# Mutations at a nanobody interface with antibiotic biosynthesis monooxygenase

The target is antibiotic biosynthesis monooxygenase from Hyphomicrobiales.

Target sequence: MIVSLIATLMAHPETREELFRLLVDQVGPTRAEHGCIDYNLHIDASDPCVFVFYENWESQADLDAHMKMPHLEPLLSQIDRLLAKPIEMWRLQPAELAATG

Starting nanobody, numbered sequentially along the chain: DVQLVESGGGLVQPGGSLRLSCAASGFTFSDYPHGWFRQAPGKEREFIGTISEKGNILWYAVSEKGRFTISRDNSKNTLYLQMNSLRPEDTAVYYCARGEDLLNEDSVDYWGQGTLVTVSS

All structures and mutational effects described here come from computation, and none has been measured in an experiment.

## The CDR2 strand

In the starting binder, Asn56 hydrogen-bonds to target Asp80, and Leu58 rests against target Pro86 and Glu88. Their backbones pair with the target strand carrying Ile87 and Met89. What happens when p.Asn56Phe and p.Leu58Phe are made together?

Prediction: Predicted affinity falls sharply, and the model cannot place the binder reliably. The aromatic rings may crowd the paired strands, although this candidate does not separate their effects. The starting design remains the parent sequence, the best so far and the basis for the next candidate.

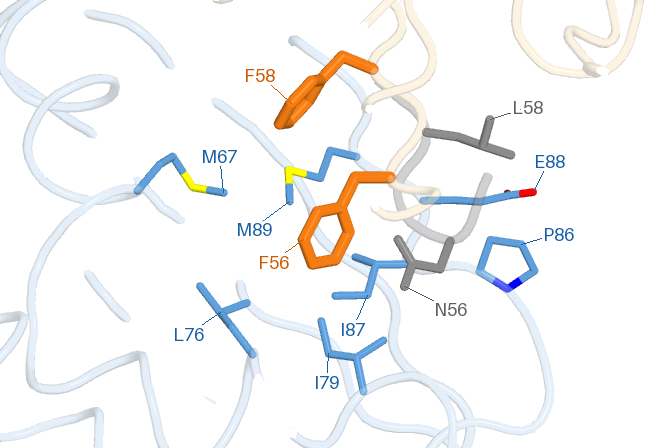
Binder mutations p.Asn56Phe and p.Leu58Phe are laid onto the parent's pose, with old side chains in gray, new ones in orange and target residues, including Ile79, Pro86 and Glu88, in blue. Each close-up shows one of several predicted models, with close polar atoms joined by dashes; the text follows the consensus of the predictions, so the two can differ.

Binder Gly55 only grazes target Pro86, while binder Leu58 makes backbone hydrogen bonds with target Ile87 and Met89. How does a candidate with p.Gly55Ile and p.Leu58Pro fare?

Prediction: It is far less likely to bind, by the model, and no dependable complex emerges. Proline lacks the amide hydrogen used in strand pairing, and isoleucine restricts a backbone that glycine leaves free. Either could be responsible, and neither is kept.

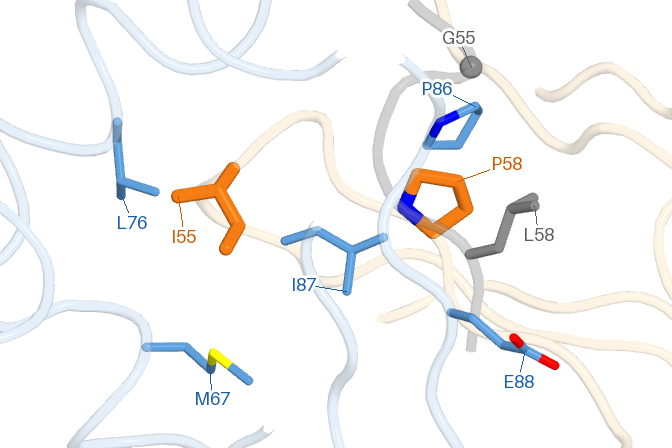
Binder mutations p.Gly55Ile and p.Leu58Pro appear with target Pro86, Ile87 and Glu88.

## CDR3 and the target helix

Binder Asp101 forms a salt bridge with target Lys68, and binder Leu103 has no lasting contact with the target. What follows from p.Asp101Arg with p.Leu103Phe?

Prediction: Predicted affinity rises, and both mutations enter the parent sequence. Arg101 forms a salt bridge with target Asp64. Phe103 settles against target Leu63, Met67 and Met89, and its backbone hydrogen-bonds to target Gln60. Binder Ile57 and Asn104 gain contact with target Ile87 and Gln60, respectively, while binder Val62 loses a backbone bond to target Arg91. Covering a hydrophobic patch and changing the charge pairing may both help.

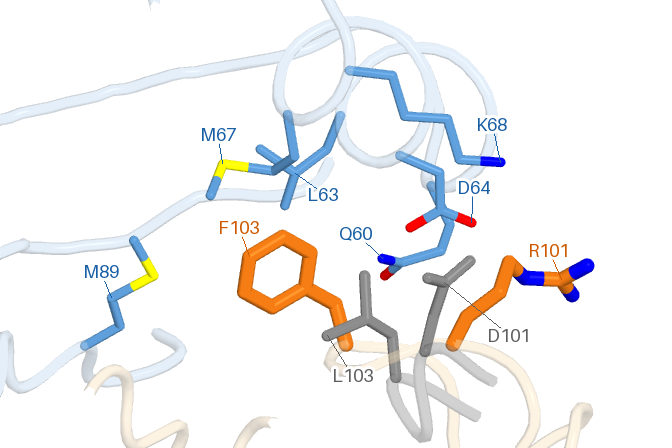
Binder mutations p.Asp101Arg and p.Leu103Phe are shown with target Gln60, Leu63, Asp64, Met67, Lys68 and Met89.

Binder Phe103 now covers target Leu63, Met67 and Met89. What does the reversion p.Phe103Leu do while Arg101 stays in place?

Prediction: It is expected to reduce affinity, so Phe103 stays. Leucine makes no persistent contact, and binder Ile57 and Asn104 give up their new contacts, although binder Tyr60 reaches target Glu88. Phenylalanine therefore contributes in this background, probably by holding the loop against the patch.

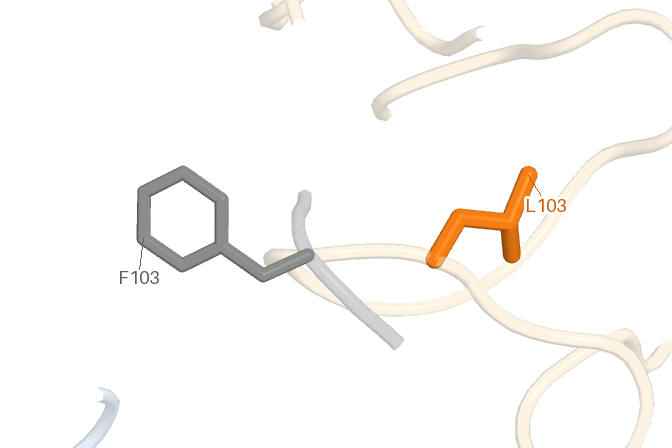
Binder mutation p.Phe103Leu is shown with the parent laid onto the new pose and no target residue close enough to draw.

## Where CDR2 and CDR3 meet the target

Binder Ile57 lies against target Ile87 and Met89. What is the effect of shortening it by one carbon with p.Ile57Val?

Prediction: The calculation disfavors the mutation. Valine still touches target Met89 but misses Ile87, and binder Phe103 loses its hold on the hydrophobic patch. Since both binder positions contact target Met89, the longer side chain may support a cluster shared by the two loops.

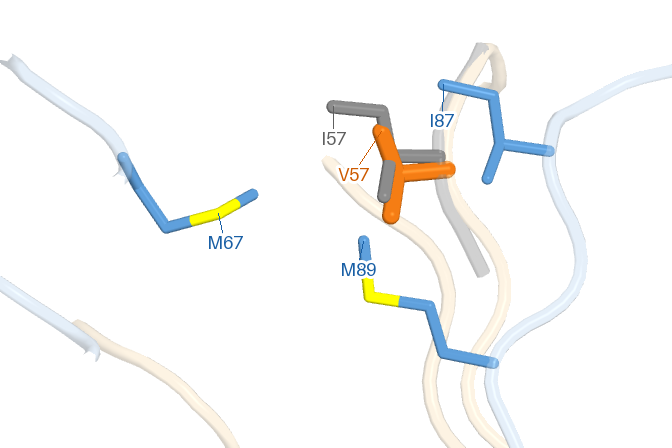
Binder mutation p.Ile57Val appears with target Met67, Ile87 and Met89.

Binder Arg101 lies along target Asp64 and forms a salt bridge with it. How does p.Arg101Lys, which keeps the positive charge, compare?

Prediction: Predicted affinity falls. Lysine preserves the salt bridge but brings its charge near target Lys68. Binder Phe103 also loses target Leu63, and binder Asn104 loses target Gln60. Repulsion between the lysines may shift the loop, which suggests that the placement of a charge matters as well as its sign.

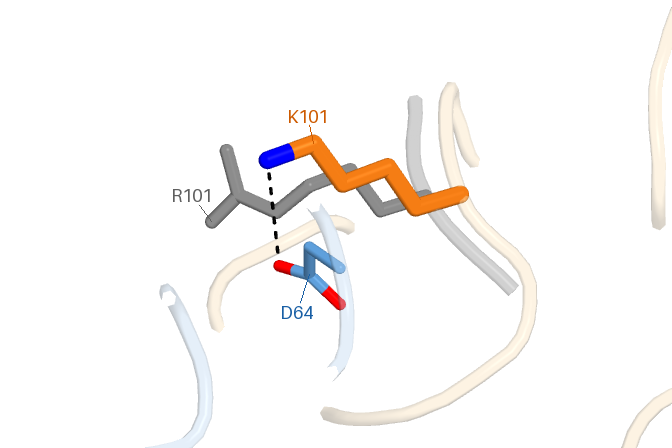
Binder mutation p.Arg101Lys is shown beside target Asp64.

In the current parent sequence, binder Asn56 touches target Ile79 as well as bonding to Asp80, and binder Leu58 still meets target Pro86 and Glu88. What do p.Asn56Phe and p.Leu58Phe do in this background?

Prediction: The pair is again strongly disfavored by the calculation, which finds no trustworthy binding arrangement. The added CDR3 contacts apparently cannot make up for a disturbed CDR2 strand.

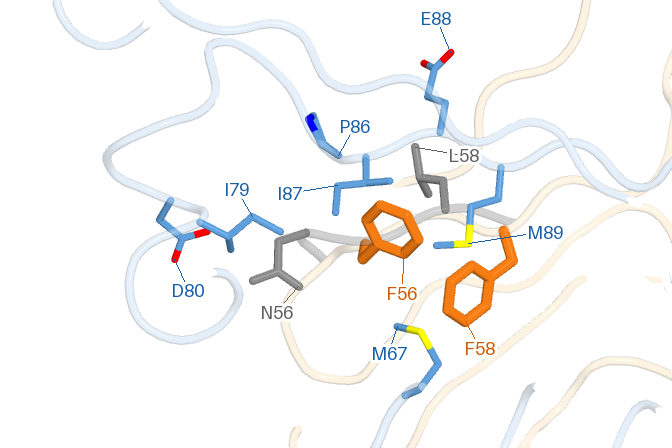
Binder mutations p.Asn56Phe and p.Leu58Phe are laid onto the parent's pose near target Ile79, Asp80, Pro86 and Glu88.

Binder Phe103 contacts target Leu63, Met67 and Met89 and bonds through its backbone to target Gln60. What happens with the different ring of p.Phe103His?

Prediction: The candidate is less likely to bind, by the model. Histidine touches only target Gln60, which binder Asn104 no longer reaches, and binder Arg101 ends up near the like charge of target Lys68. A smaller, polar ring is probably a poor partner for leucine and methionine side chains.

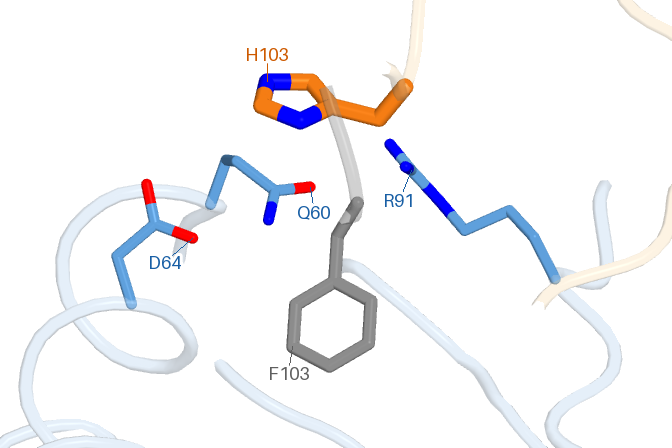
Binder mutation p.Phe103His is shown with the parent laid onto the new pose, alongside target Gln60, Asp64 and Arg91.

## Individual positions along CDR2

Binder Asn56 touches target Ile79, hydrogen-bonds to target Asp80 and pairs with the backbone of target Ile87. What does p.Asn56Phe do alone?

Prediction: It is expected to reduce affinity, though less severely than the double phenylalanine mutation. The backbone bond survives and the ring lies against target Ile79 and Asp80, but the side-chain hydrogen bond is gone. Binder Phe103 also loses its hydrophobic contacts. The target's carboxylate likely prefers an amide donor to a nonpolar neighbor.

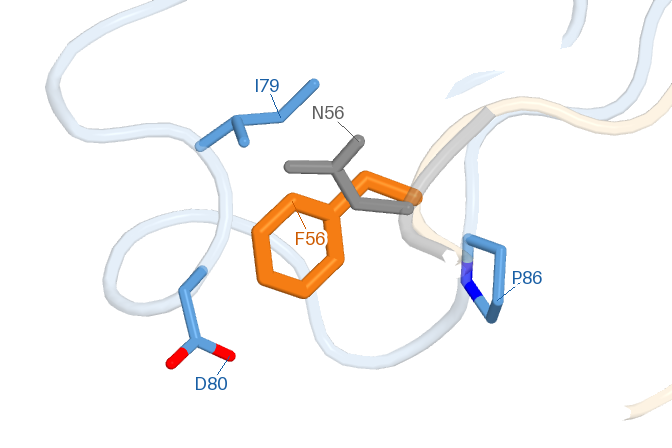
Binder mutation p.Asn56Phe appears with target Ile79, Asp80 and Pro86.

Binder Leu58 sits against target Pro86 and Glu88, with its backbone bonded to target Ile87 and Met89. What does p.Leu58Phe do alone?

Prediction: Predicted affinity falls steeply, and the binder's position becomes uncertain. This mutation is thus sufficient for a loss like that of the double phenylalanine candidates. A broad, rigid ring may not fit where the two backbones must approach closely.

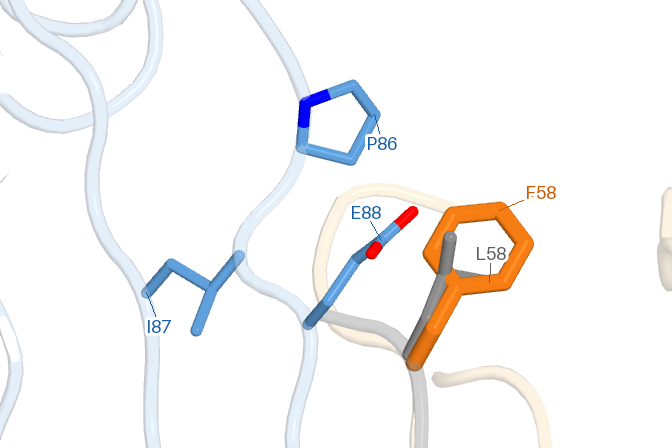
Binder mutation p.Leu58Phe is shown with target Pro86, Ile87 and Glu88.

Binder Gly55 makes only glancing contact with target Pro86. How does the design respond to p.Gly55Glu?

Prediction: It becomes much less likely to bind, by the model, which settles on no reliable complex. The original contact is too slight to explain this. Glycine may permit a turn that sets up the following strand, an idea also consistent with the earlier candidate carrying Ile55.

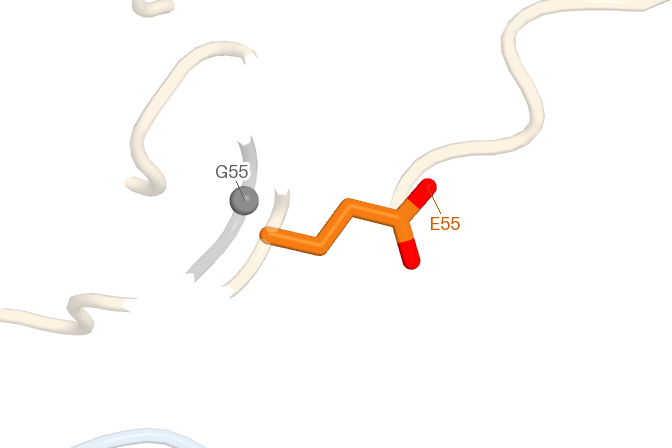
Binder mutation p.Gly55Glu is shown with no target residue near enough to draw.

## The CDR3 loop and its neighbors

Binder Asn104 rests against target Gln60. What comes of placing a larger side chain there with p.Asn104Tyr?

Prediction: The mutation is disfavored by the calculation. Tyrosine keeps target Gln60 and adds contact and a hydrogen bond with target Asp64. However, binder Ile57, Trp59 and Phe103 lose contact with target Ile87, Arg91 and Leu63, respectively. The local gain seems to come at the cost of fit elsewhere.

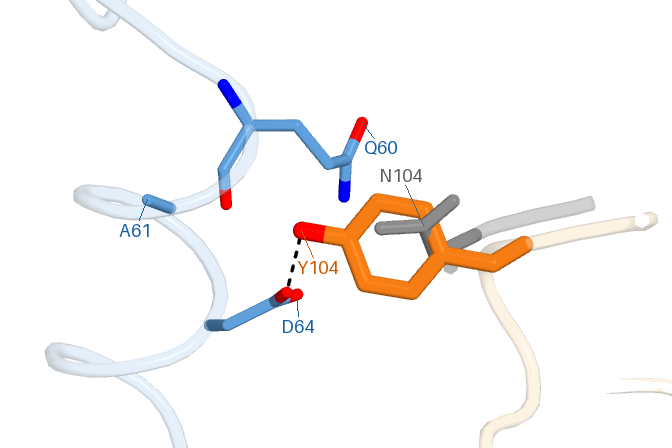
Binder mutation p.Asn104Tyr appears with target Gln60, Ala61 and Asp64.

Binder Asn56 hydrogen-bonds to target Asp80, and binder Phe103 covers the target's hydrophobic patch. What happens when p.Asn56Val is combined with p.Phe103Asn?

Prediction: The combination is expected to reduce affinity greatly, and the modelled complex is too uncertain to assign contacts. Valine's side chain cannot donate a hydrogen bond, and asparagine offers little nonpolar surface. Both loops may therefore be weakened, but their shares cannot be separated.

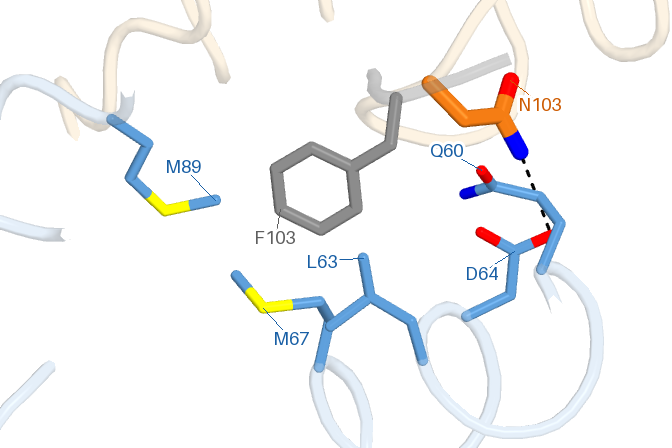
Binder mutation p.Phe103Asn is shown with target Gln60, Leu63, Asp64, Met67 and Met89.

The ring of binder Phe103 reaches target Leu63, Met67 and Met89. What results from trimming the side chain to a methyl group with p.Phe103Ala?

Prediction: Predicted affinity falls. Alanine touches only target Gln60 and is presumably too short to reach the patch. The parent sequence still differs from the start only by Arg101 and Phe103.

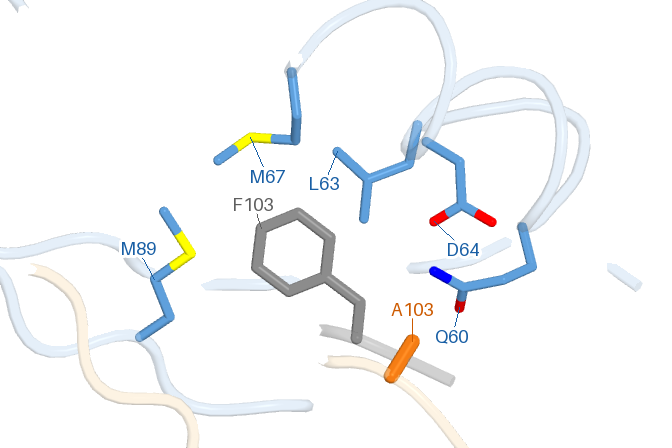
Binder mutation p.Phe103Ala appears with target Gln60, Leu63, Met67 and Met89.

Binder Gly99, near the start of CDR3, has no stable contact with the target. What does p.Gly99Leu do?

Prediction: The calculation favors it, and Leu99 joins the parent sequence. Leucine makes no stable target contact either, so the contacts do not explain the gain. One possibility is that it limits the loop's flexibility or supports it from within the binder.

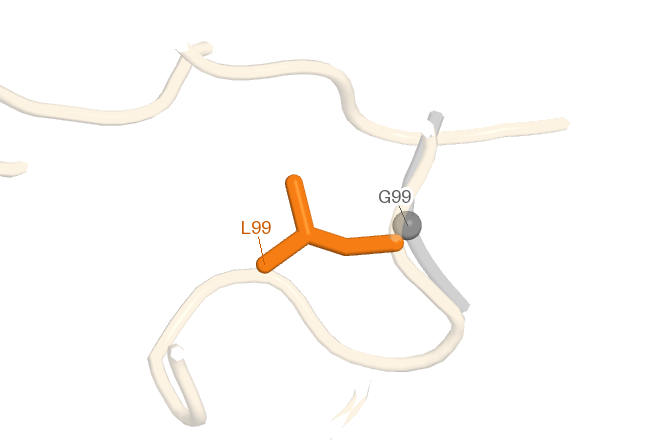
Binder mutation p.Gly99Leu is shown with no target residue within drawing range.

## Side chains facing the target's strand and helices

In this parent sequence, binder Ile57 only brushes target Met67, Pro86, Ile87 and Met89, while binder Leu58 lies against target Pro86 and Glu88. How does p.Ile57Leu with p.Leu58Arg fare?

Prediction: The candidate is less likely to bind, by the model, and is set aside. Leu57 contacts target Met67, Ile87 and Met89, and Arg58 keeps the strand pairing while forming a salt bridge with target Glu88. These plausible contacts do not account for the loss, and neither mutation is isolated. Flexible arginine does appear to fit the paired strands where phenylalanine does not.

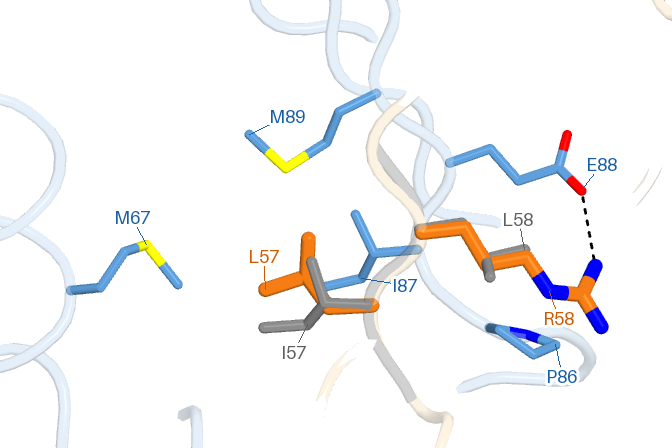
Binder mutations p.Ile57Leu and p.Leu58Arg appear with target Met67, Pro86, Ile87, Glu88 and Met89.

Binder Arg101 has only marginal contact with target Asp64 in the current parent's structure. What is the effect of p.Arg101His?

Prediction: Predicted affinity is essentially unchanged, and Arg101 is retained. Histidine has no consistent contact with the target. Arginine probably contributes little in this background, so little is lost, and mostly neutral histidine would avoid the repulsion suspected for lysine.

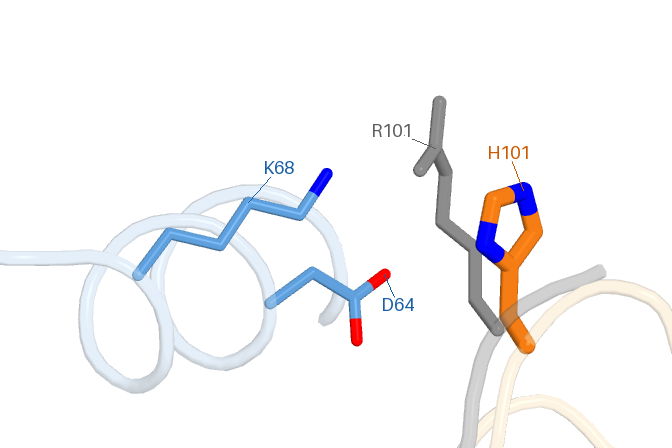
Binder mutation p.Arg101His is shown with target Asp64 and Lys68.

Binder Phe103 still contacts target Leu63, Met67 and Met89 and bonds through its backbone to target Gln60. What does p.Phe103Leu do in the current parent sequence?

Prediction: This time it is expected to enhance affinity, and it is carried forward. Leucine keeps all those contacts, while binder Ile57 gains target Ile79 and binder Asn104 gains a hydrogen bond to target Asp64. Only Leu99 distinguishes this candidate from the earlier, disfavored reversion. It may position the loop so that the smaller side chain reaches the patch and its neighbors draw closer.

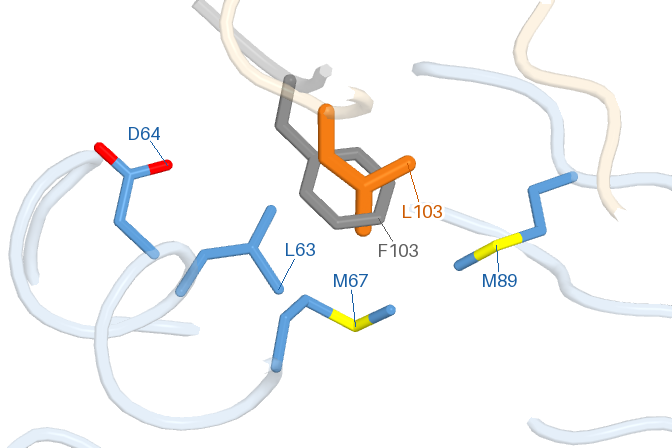
Binder mutation p.Phe103Leu appears with target Leu63, Asp64, Met67 and Met89.

Binder Asn56 continues to touch target Ile79 and hydrogen-bond to target Asp80. What happens with p.Asn56Ile?

Prediction: Predicted affinity falls, so Asn56 stays. Isoleucine keeps the contact with target Ile79 and the backbone bond to target Ile87 but cannot bond to Asp80. Binder Ile57 also loses target Ile79. As with phenylalanine here, the missing polar interaction is the likely cause.

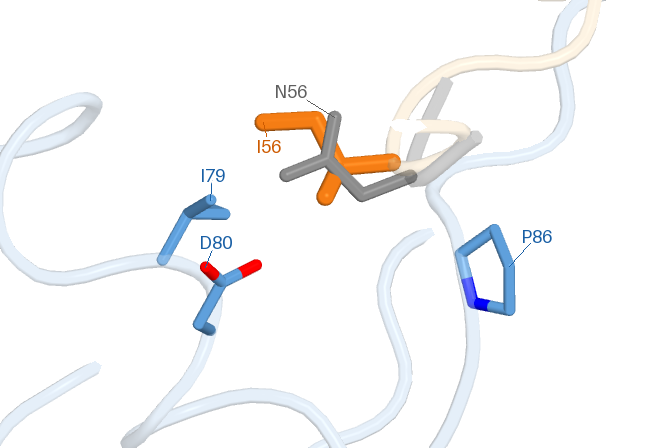
Binder mutation p.Asn56Ile is shown with target Ile79, Asp80 and Pro86.

## The whole interface

The best design overall carries p.Gly99Leu and p.Asp101Arg, with position 103 back at its original leucine. It is far more likely to bind than the starting nanobody, by the model, and its interface is predicted with confidence.

Final sequence: DVQLVESGGGLVQPGGSLRLSCAASGFTFSDYPHGWFRQAPGKEREFIGTISEKGNILWYAVSEKGRFTISRDNSKNTLYLQMNSLRPEDTAVYYCARLERLLNEDSVDYWGQGTLVTVSS

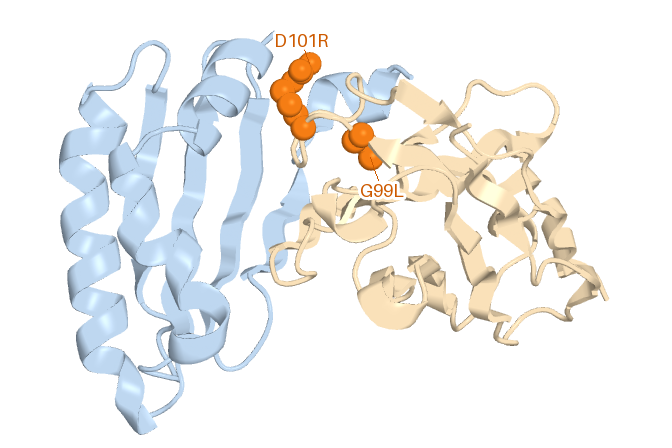
The final complex shows the target in pale blue and the binder in pale orange, with the changed side chains, Leu99 and Arg101, as orange spheres.

The predictions favor a binder that pairs with the target's strand, using the backbones of binder Asn56, Leu58 and Tyr60 against target Ile87, Met89 and Arg91. They prefer glycine at binder position 55, an amide at 56 to meet target Asp80, isoleucine over valine at 57 and leucine at 58. Binder Trp59 contacts target Leu5, Met89 and Arg91, binder Tyr60, Val62 and Lys65 gather around target Trp90, and binder Glu105 forms a salt bridge with target Arg91, although no candidate varies these positions.

In CDR3, the calculation favors a sizeable hydrophobic side chain at 103 against target Leu63, Met67 and Met89: phenylalanine when binder position 99 is glycine, and leucine in the preferred Leu99 background. Binder Asn104 suits target Gln60 and Asp64. Binder Arg101 also pairs with that aspartate, though histidine does about as well in the one background tested.

The predictions weigh most heavily against replacing binder Gly55 or placing phenylalanine at 58, and proline there is suspect too. They also disfavor nonpolar residues at 56, lysine at 101, small or polar residues at 103 and tyrosine at 104.